Q: Which surface does this minibinder cover on its target, the bacterial sulfur carrier protein ThiS?

Target: MPTTIVLNGESRAMTDGQTVAELLRELGLDPRQVAVERNREIVPRAQHGETVLADGDQLEVVTFVGGG

Starting binder: SNIMLRIRRRREDGRIIITLILERENLILAVEFEESELEEKIREIAKEIPGVNPELLIEAVEIAIENIIENGKKEAVMEIKGRKIKIIYEEED

Folding the sequences together gives this model.
């Protein structure tokens, strides 16, 4: 069964055992420049590298927009 | 929707004072406080932004300020739950 999360309202297939930091890197995002909410709880930036994503996780990722 | 959060930092008599201003279409709020209270004041002002997790806003503001300082900018725009929030950070000597 593939791991699937909801990222900013859209479903996304994931690598089993993938961390928040690894997801952010896949998205081309600098982990120091994003805020993450997982299942309605904040994932502090210091914990991005050790927070393992699970099937059904609901993520909100806050990043810069129109970054000029 | 136009949401703006202005953070003005100044030194006054050896203390660091913050003026935090929230502007949205039908609301302007401004509060002034010592720097140590910044997270609490952001948490309070987040209550005036429907649908925004206050703790997520605190994190977003920290990230925006870091980015503004590191890149010599005056503002950054972040998107939280589909809402664009302009964050303006100003330092006074």
């Amino acid at each position: 069964m593939p791991t699937t999360i909801v990222l900013n309202g859209e479903s996304r297939a994931m690598t089993d055992g993938q961390t928040v930091a690894e997801l952010l890197r896949e998205l081309g995002l600098d982990p120091r420049q994003v805020a993450v909410e997982r299942n309605r709880e904040i994932v502090p930036r210091a914990q991005h590298g050790e927070t393992v994503l699970a099937d059904g996780d609901q993520l909100e990722v806050v990043t810069f927009v129109g970054g000029g | 929707s136009n949401i703006m959060l202005r953070i003005r930092r100044r030194r006054e008599d050896g203390r660091i004072i913050i003026t935090l201003i929230l502007e949205r279409e039908n609301l302007i709020l401004a509060v002034e406080f010592e720097e140590s209270e910044l997270e609490e004041k952001i948490r309070e002002i987040a209550k005036e932004i429907p649908g925004v997790n206050p703790e997520l806003l605190i994190e977003a503001v920290e990230i925006a300020i870091e980015n503004i300082i590191e890149n010599g900018k005056k503002e950054a725009v972040m998107e939280i739950k589909g809402r664009k929030i302009k964050i303006i950070y100003e330092e006074e000597d």

A: It covers two target strands, V34 to E37 and E60 onward, along with nearby I42 and R45. The binder's second helix lies across this largely nonpolar patch, while its fourth strand pairs with the target's backbone at T63 and V65. All structures and binding changes here are computed, not experimentally observed.

Q: Binder N67, in that helix, rests against target F64. What does N67->M do?

A: Predicted affinity rises, and this becomes the working design. Methionine reaches target Q33 as well as F64, and binder A64 also meets F64. A flexible, nonpolar side chain probably suits the aromatic ring better than an amide does.

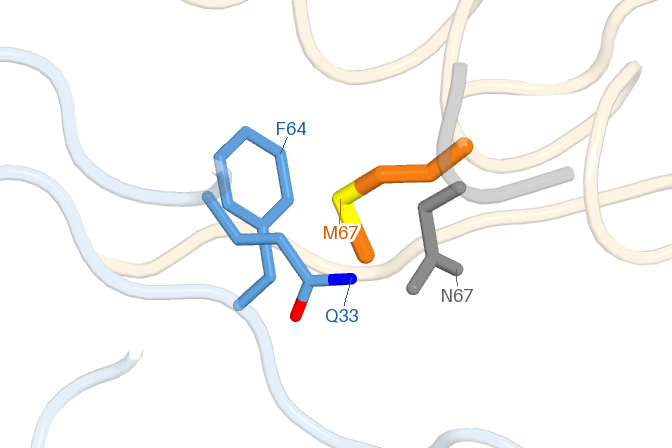
The N67->M swap beside target Q33 and F64, with the old side chain gray, the new one orange and target residues blue. Here and below, any dashes link polar atoms that lie close in one sampled model; the text follows the consensus of the predictions, so the two can differ.

Q: Binder E70, further along the helix, forms a salt bridge with target R32. What about E70->D?

A: The swap is predicted to be harmless but brings no gain, so it is not kept. The shorter aspartate makes no lasting target contact, suggesting that the bridge contributes little.

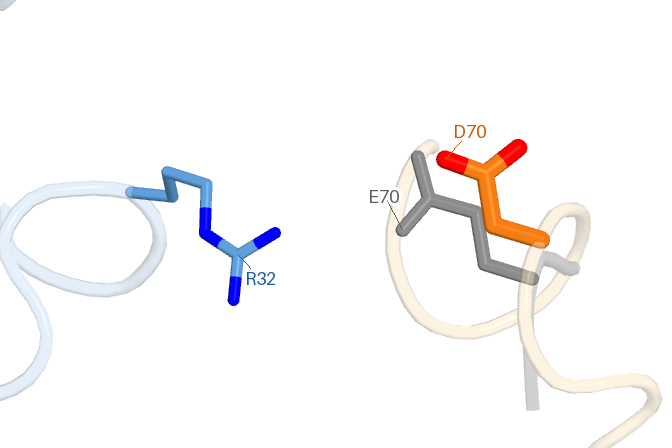
The E70->D swap with target R32.

Q: The helix's L56 nestles among target A35, E37, I42 and V62. How does L56->F fare?

A: It is predicted to be very harmful. The calculation cannot place this binder reliably, so there are no new contacts to read. The ring may be too bulky for a site that leucine fits.

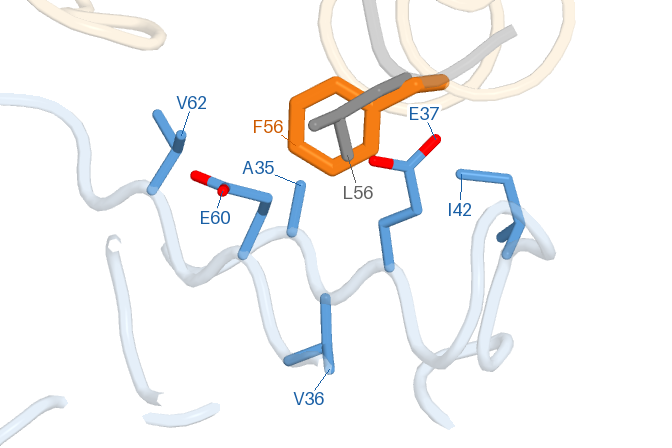
The L56->F swap among target A35, E37, I42 and V62.

Q: In the binder's fourth strand, E79 makes a backbone hydrogen bond with target T63. What follows from E79->D?

A: Predicted affinity falls. The backbone bond survives, but a salt bridge between binder K81 and target E60 disappears. Aspartate is less suited to strands than glutamate and may unsettle this stretch.

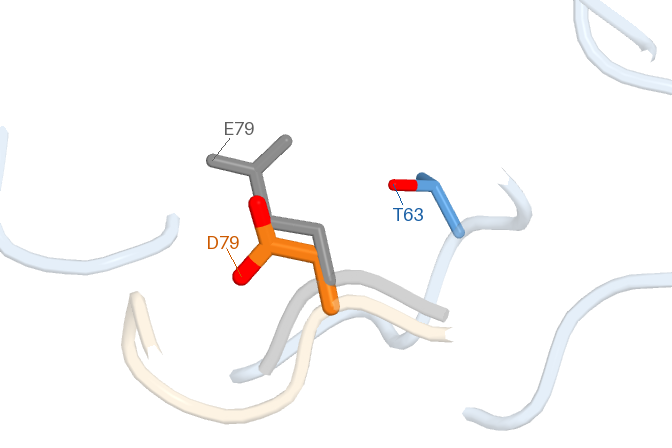
The E79->D swap with target T63.

Q: Binder E66, on the helix, has a salt bridge to target R45. And E66->D?

A: The calculation disfavors it and leaves the binding arrangement uncertain. Aspartate keeps the charge but is a poor helix former, so the cost may lie in the helix itself.

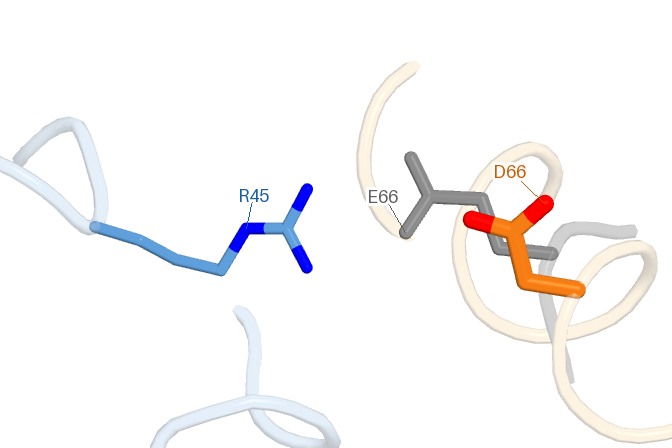
The E66->D swap with target R45.

Q: Back at binder L56, amid target A35, E37, I42 and V62, what does L56->D do?

A: It is predicted to diminish binding sharply, and no dependable complex emerges. It would probably bury a negative charge among nonpolar groups, close to the target's acidic E37.

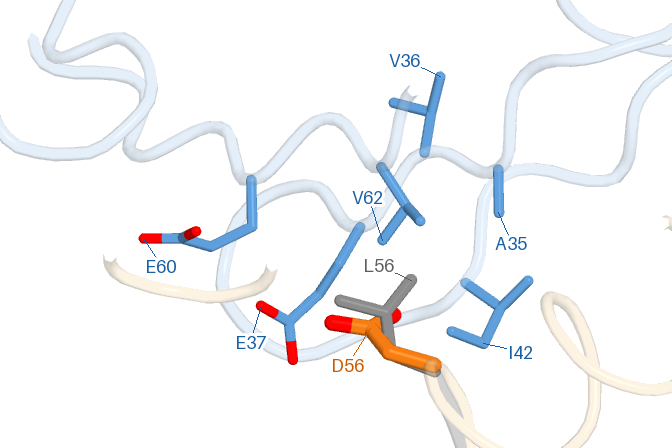
The L56->D variant laid onto the earlier design's pose, with target A35, E37, I42 and V62.

Q: Binder E59, in the helix, touches target A35 and I42, while M67 touches Q33 and F64. What if E59->S and M67->S come together?

A: The pair is computed to be unfavorable, and the binder's placement is unclear. Small serines would plausibly cover less of the target, but neither swap can be blamed individually.

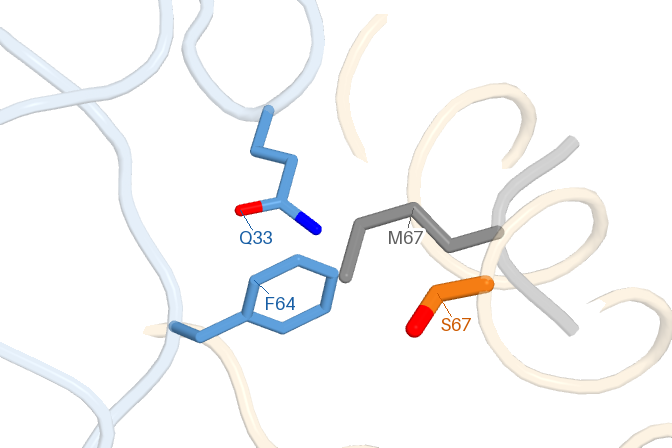
The M67->S swap with target Q33 and F64.

Q: What about M67->E alone, at that same spot against target Q33 and F64?

A: This is predicted to be harmful. Glutamate hydrogen-bonds to Q33 and still meets F64, but binder A64 loses its contact with that ring. The new bond apparently does not make up for putting a charge beside a nonpolar surface.

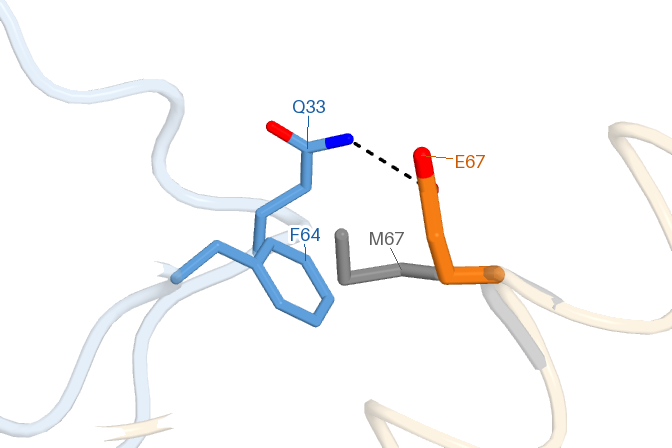
The M67->E swap with target Q33 and F64.

Q: Binder K73, in a loop, hydrogen-bonds to the backbone of target G67, and M78, in the fourth strand, lies on target V62 and F64. How does a design with K73->F and M78->V do?

A: Predicted affinity falls, with no trustworthy structure of the complex. Phenylalanine cannot donate a side-chain hydrogen bond and valine has less reach than methionine, so either could be responsible.

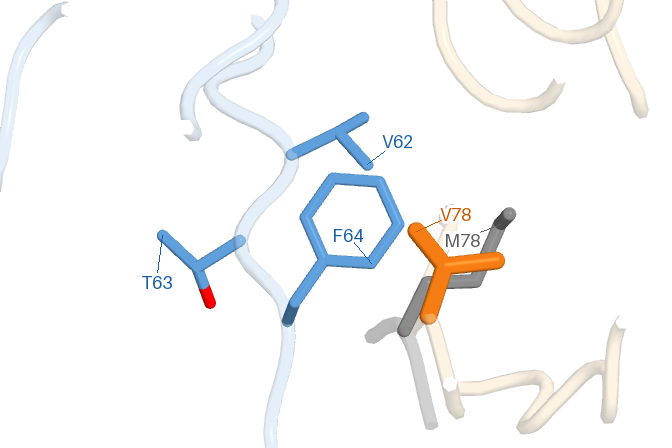
The M78->V swap with target V62, T63 and F64.

Q: And M78->I by itself, over target V62 and F64?

A: It is disfavored by the calculation. Isoleucine touches the same residues, though binder K73 loses its bond to target G67. Unbranched methionine may mold to this surface better than a side chain branched near the backbone.

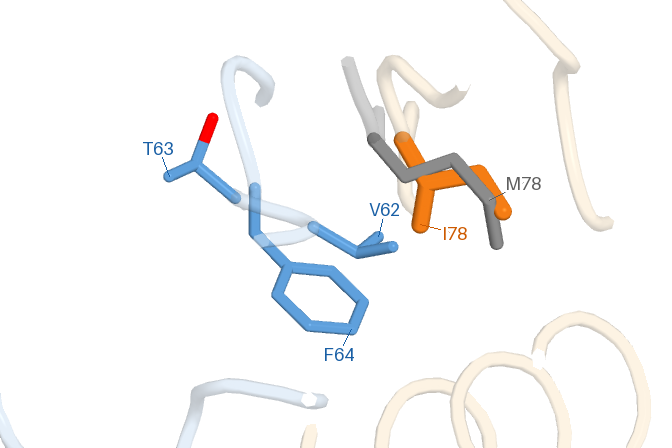
The M78->I swap with target V62, T63 and F64.

Q: Binder E75, early in the fourth strand, has no persistent target contact. What does E75->R bring?

A: It is predicted to boost binding greatly and becomes the working design. R75 lies against the target's terminal G68, with a hydrogen bond between their backbones, and binder V77 gains a backbone bond to target G66. Binder I63 and A64 lose contact with target F64.

Longer strand pairing may explain the gain. Backbone bonds do not require arginine, but a positive charge might suit the target's C-terminal carboxylate better than a negative one.

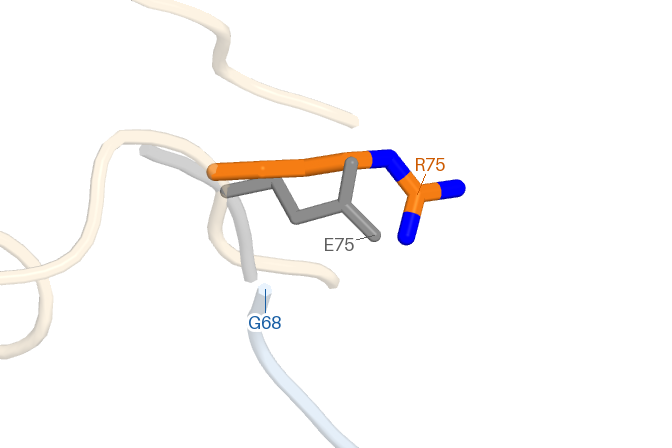
The E75->R swap with target G68.

Q: Binder I63, in the helix, sits against target Q33, V34, A35 and R45. What happens with I63->F?

A: Predicted affinity falls steeply. Phenylalanine keeps those contacts except Q33, while binder L56 leaves target A35, and binder E59 and E70 lose their salt bridges to target R45 and R32. The larger ring probably nudges the helix out of position.

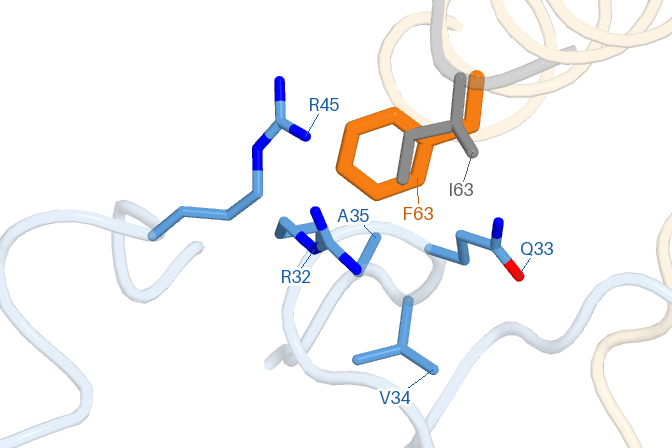
The I63->F swap with target R32, Q33, V34, A35 and R45.

Q: Returning to binder E70 and its bridge to target R32, what about E70->I?

A: Predicted affinity is about unchanged, and the working design stays. Isoleucine, like aspartate, finds no stable target contact, which again suggests the bridge is dispensable.

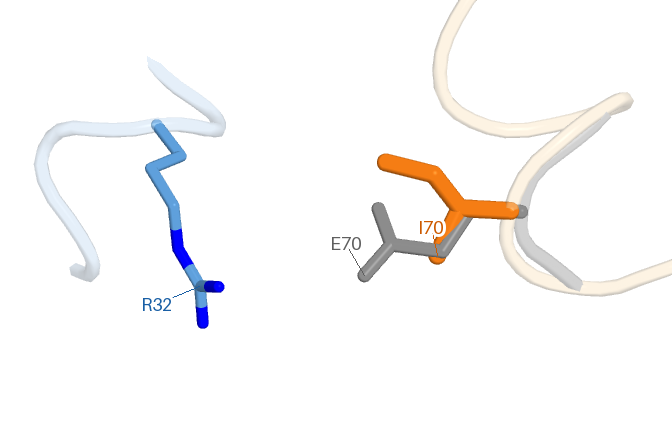
The E70->I swap with target R32.

Q: Binder L56 still sits among target A35, E37, I42 and V62, and K73 now touches target G68. What do L56->F and K73->L do together?

A: They are computed to be highly unfavorable. F56 additionally reaches target V36, E60 and V61, and L73 touches target F64, G67 and G68, while binder R75 no longer rests on G68. Broader contact need not mean better fit. L56->F is the likely cause, given its earlier result alone, but the effect of K73->L is unresolved.

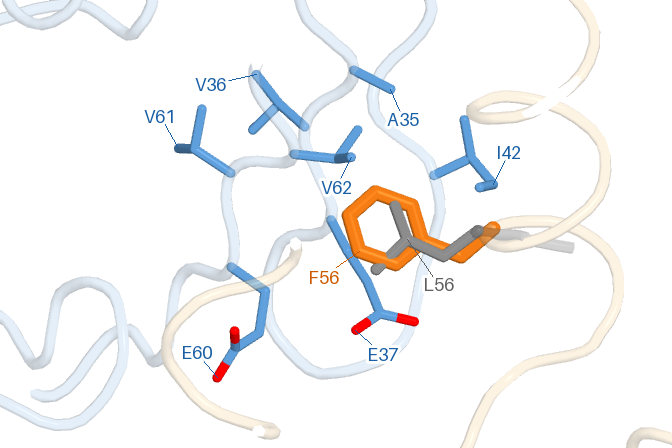
The L56->F swap with target A35, V36, E37, I42, E60, V61 and V62.

Q: Binder E66 bridges to target R45, and I80, in the fourth strand, touches target V62. What comes of E66->L with I80->A?

A: The calculation favors the pair, making this the working design. L66 has no regular target contact, while A80 touches target E60 and V62. In the following binder loop, K81 and G82 gain hydrogen bonds to the backbone of E60, and R83 forms a salt bridge with target E37.

Alanine may let that loop approach more closely, and leucine may support the helix, but their contributions cannot be separated. The bridge from position 66 seems nonessential.

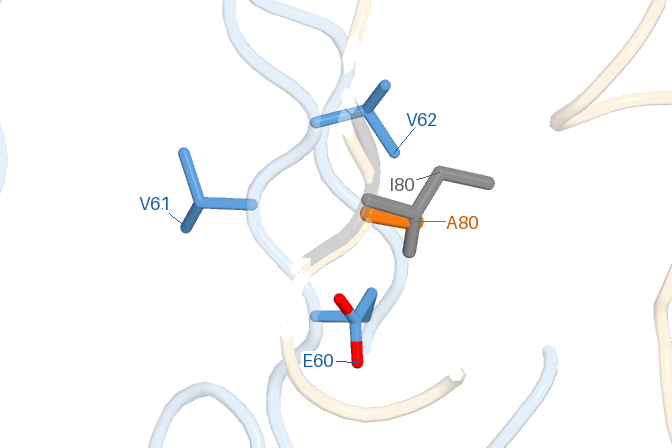
The I80->A swap with target E60, V61 and V62.

Q: Binder A76, in the fourth strand, rests on target F64. How does A76->Y turn out?

A: It is predicted to diminish binding severely. Tyrosine still touches F64, but binder M67 and M78 both lose it, and binder E59 loses its bridge to target R45. The big ring seems to crowd its neighbors away.

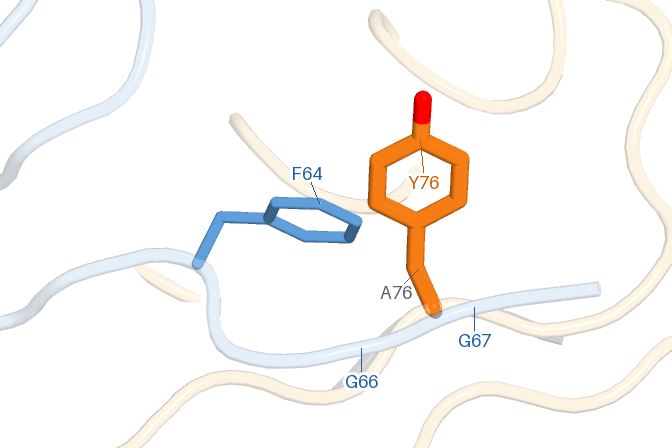
The A76->Y swap with target F64, G66 and G67.

Q: Which design is best overall?

A: The one carrying N67->M, E75->R, E66->L and I80->A. It is predicted to bind far better than the start, and its interface is modelled with confidence.

Final binder: SNIMLRIRRRREDGRIIITLILERENLILAVEFEESELEEKIREIAKEIPGVNPELLIEAVEIAILMIIENGKKRAVMEAKGRKIKIIYEEED

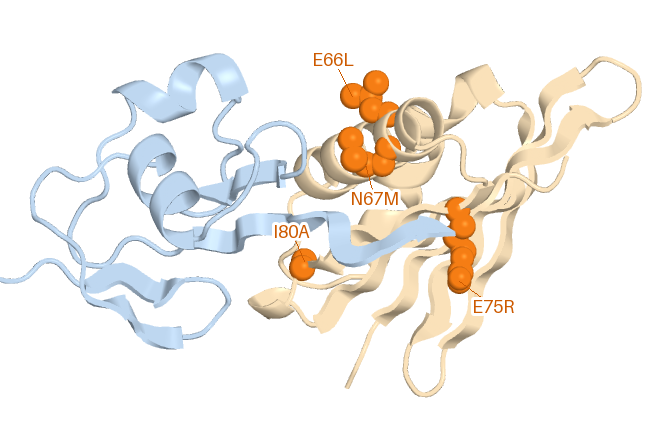
The whole final complex, with the target pale blue, the binder pale orange and side chains that differ from the start as orange spheres.

Q: So what does this target want from a binder?

A: The predictions favor closely fitting nonpolar side chains beside a long run of backbone pairing. On the binder's helix, that means leucine at 56 against target A35, I42 and V62, and isoleucine at 63 against target Q33 to A35. Around target F64, they favor flexible methionines at binder positions 67 and 78 and a small alanine at 76. Arginine at binder 75 goes with pairing that extends to target G68. Alanine at binder 80 near target E60 is favored too, though only assessed together with leucine at 66.

The helix's salt bridges from 66 and 70 appear expendable. The predictions argue against aromatic rings at binder positions 56, 63 and 76, acidic side chains at 56 and 67, isoleucine at 78, and aspartate at 66 or 79.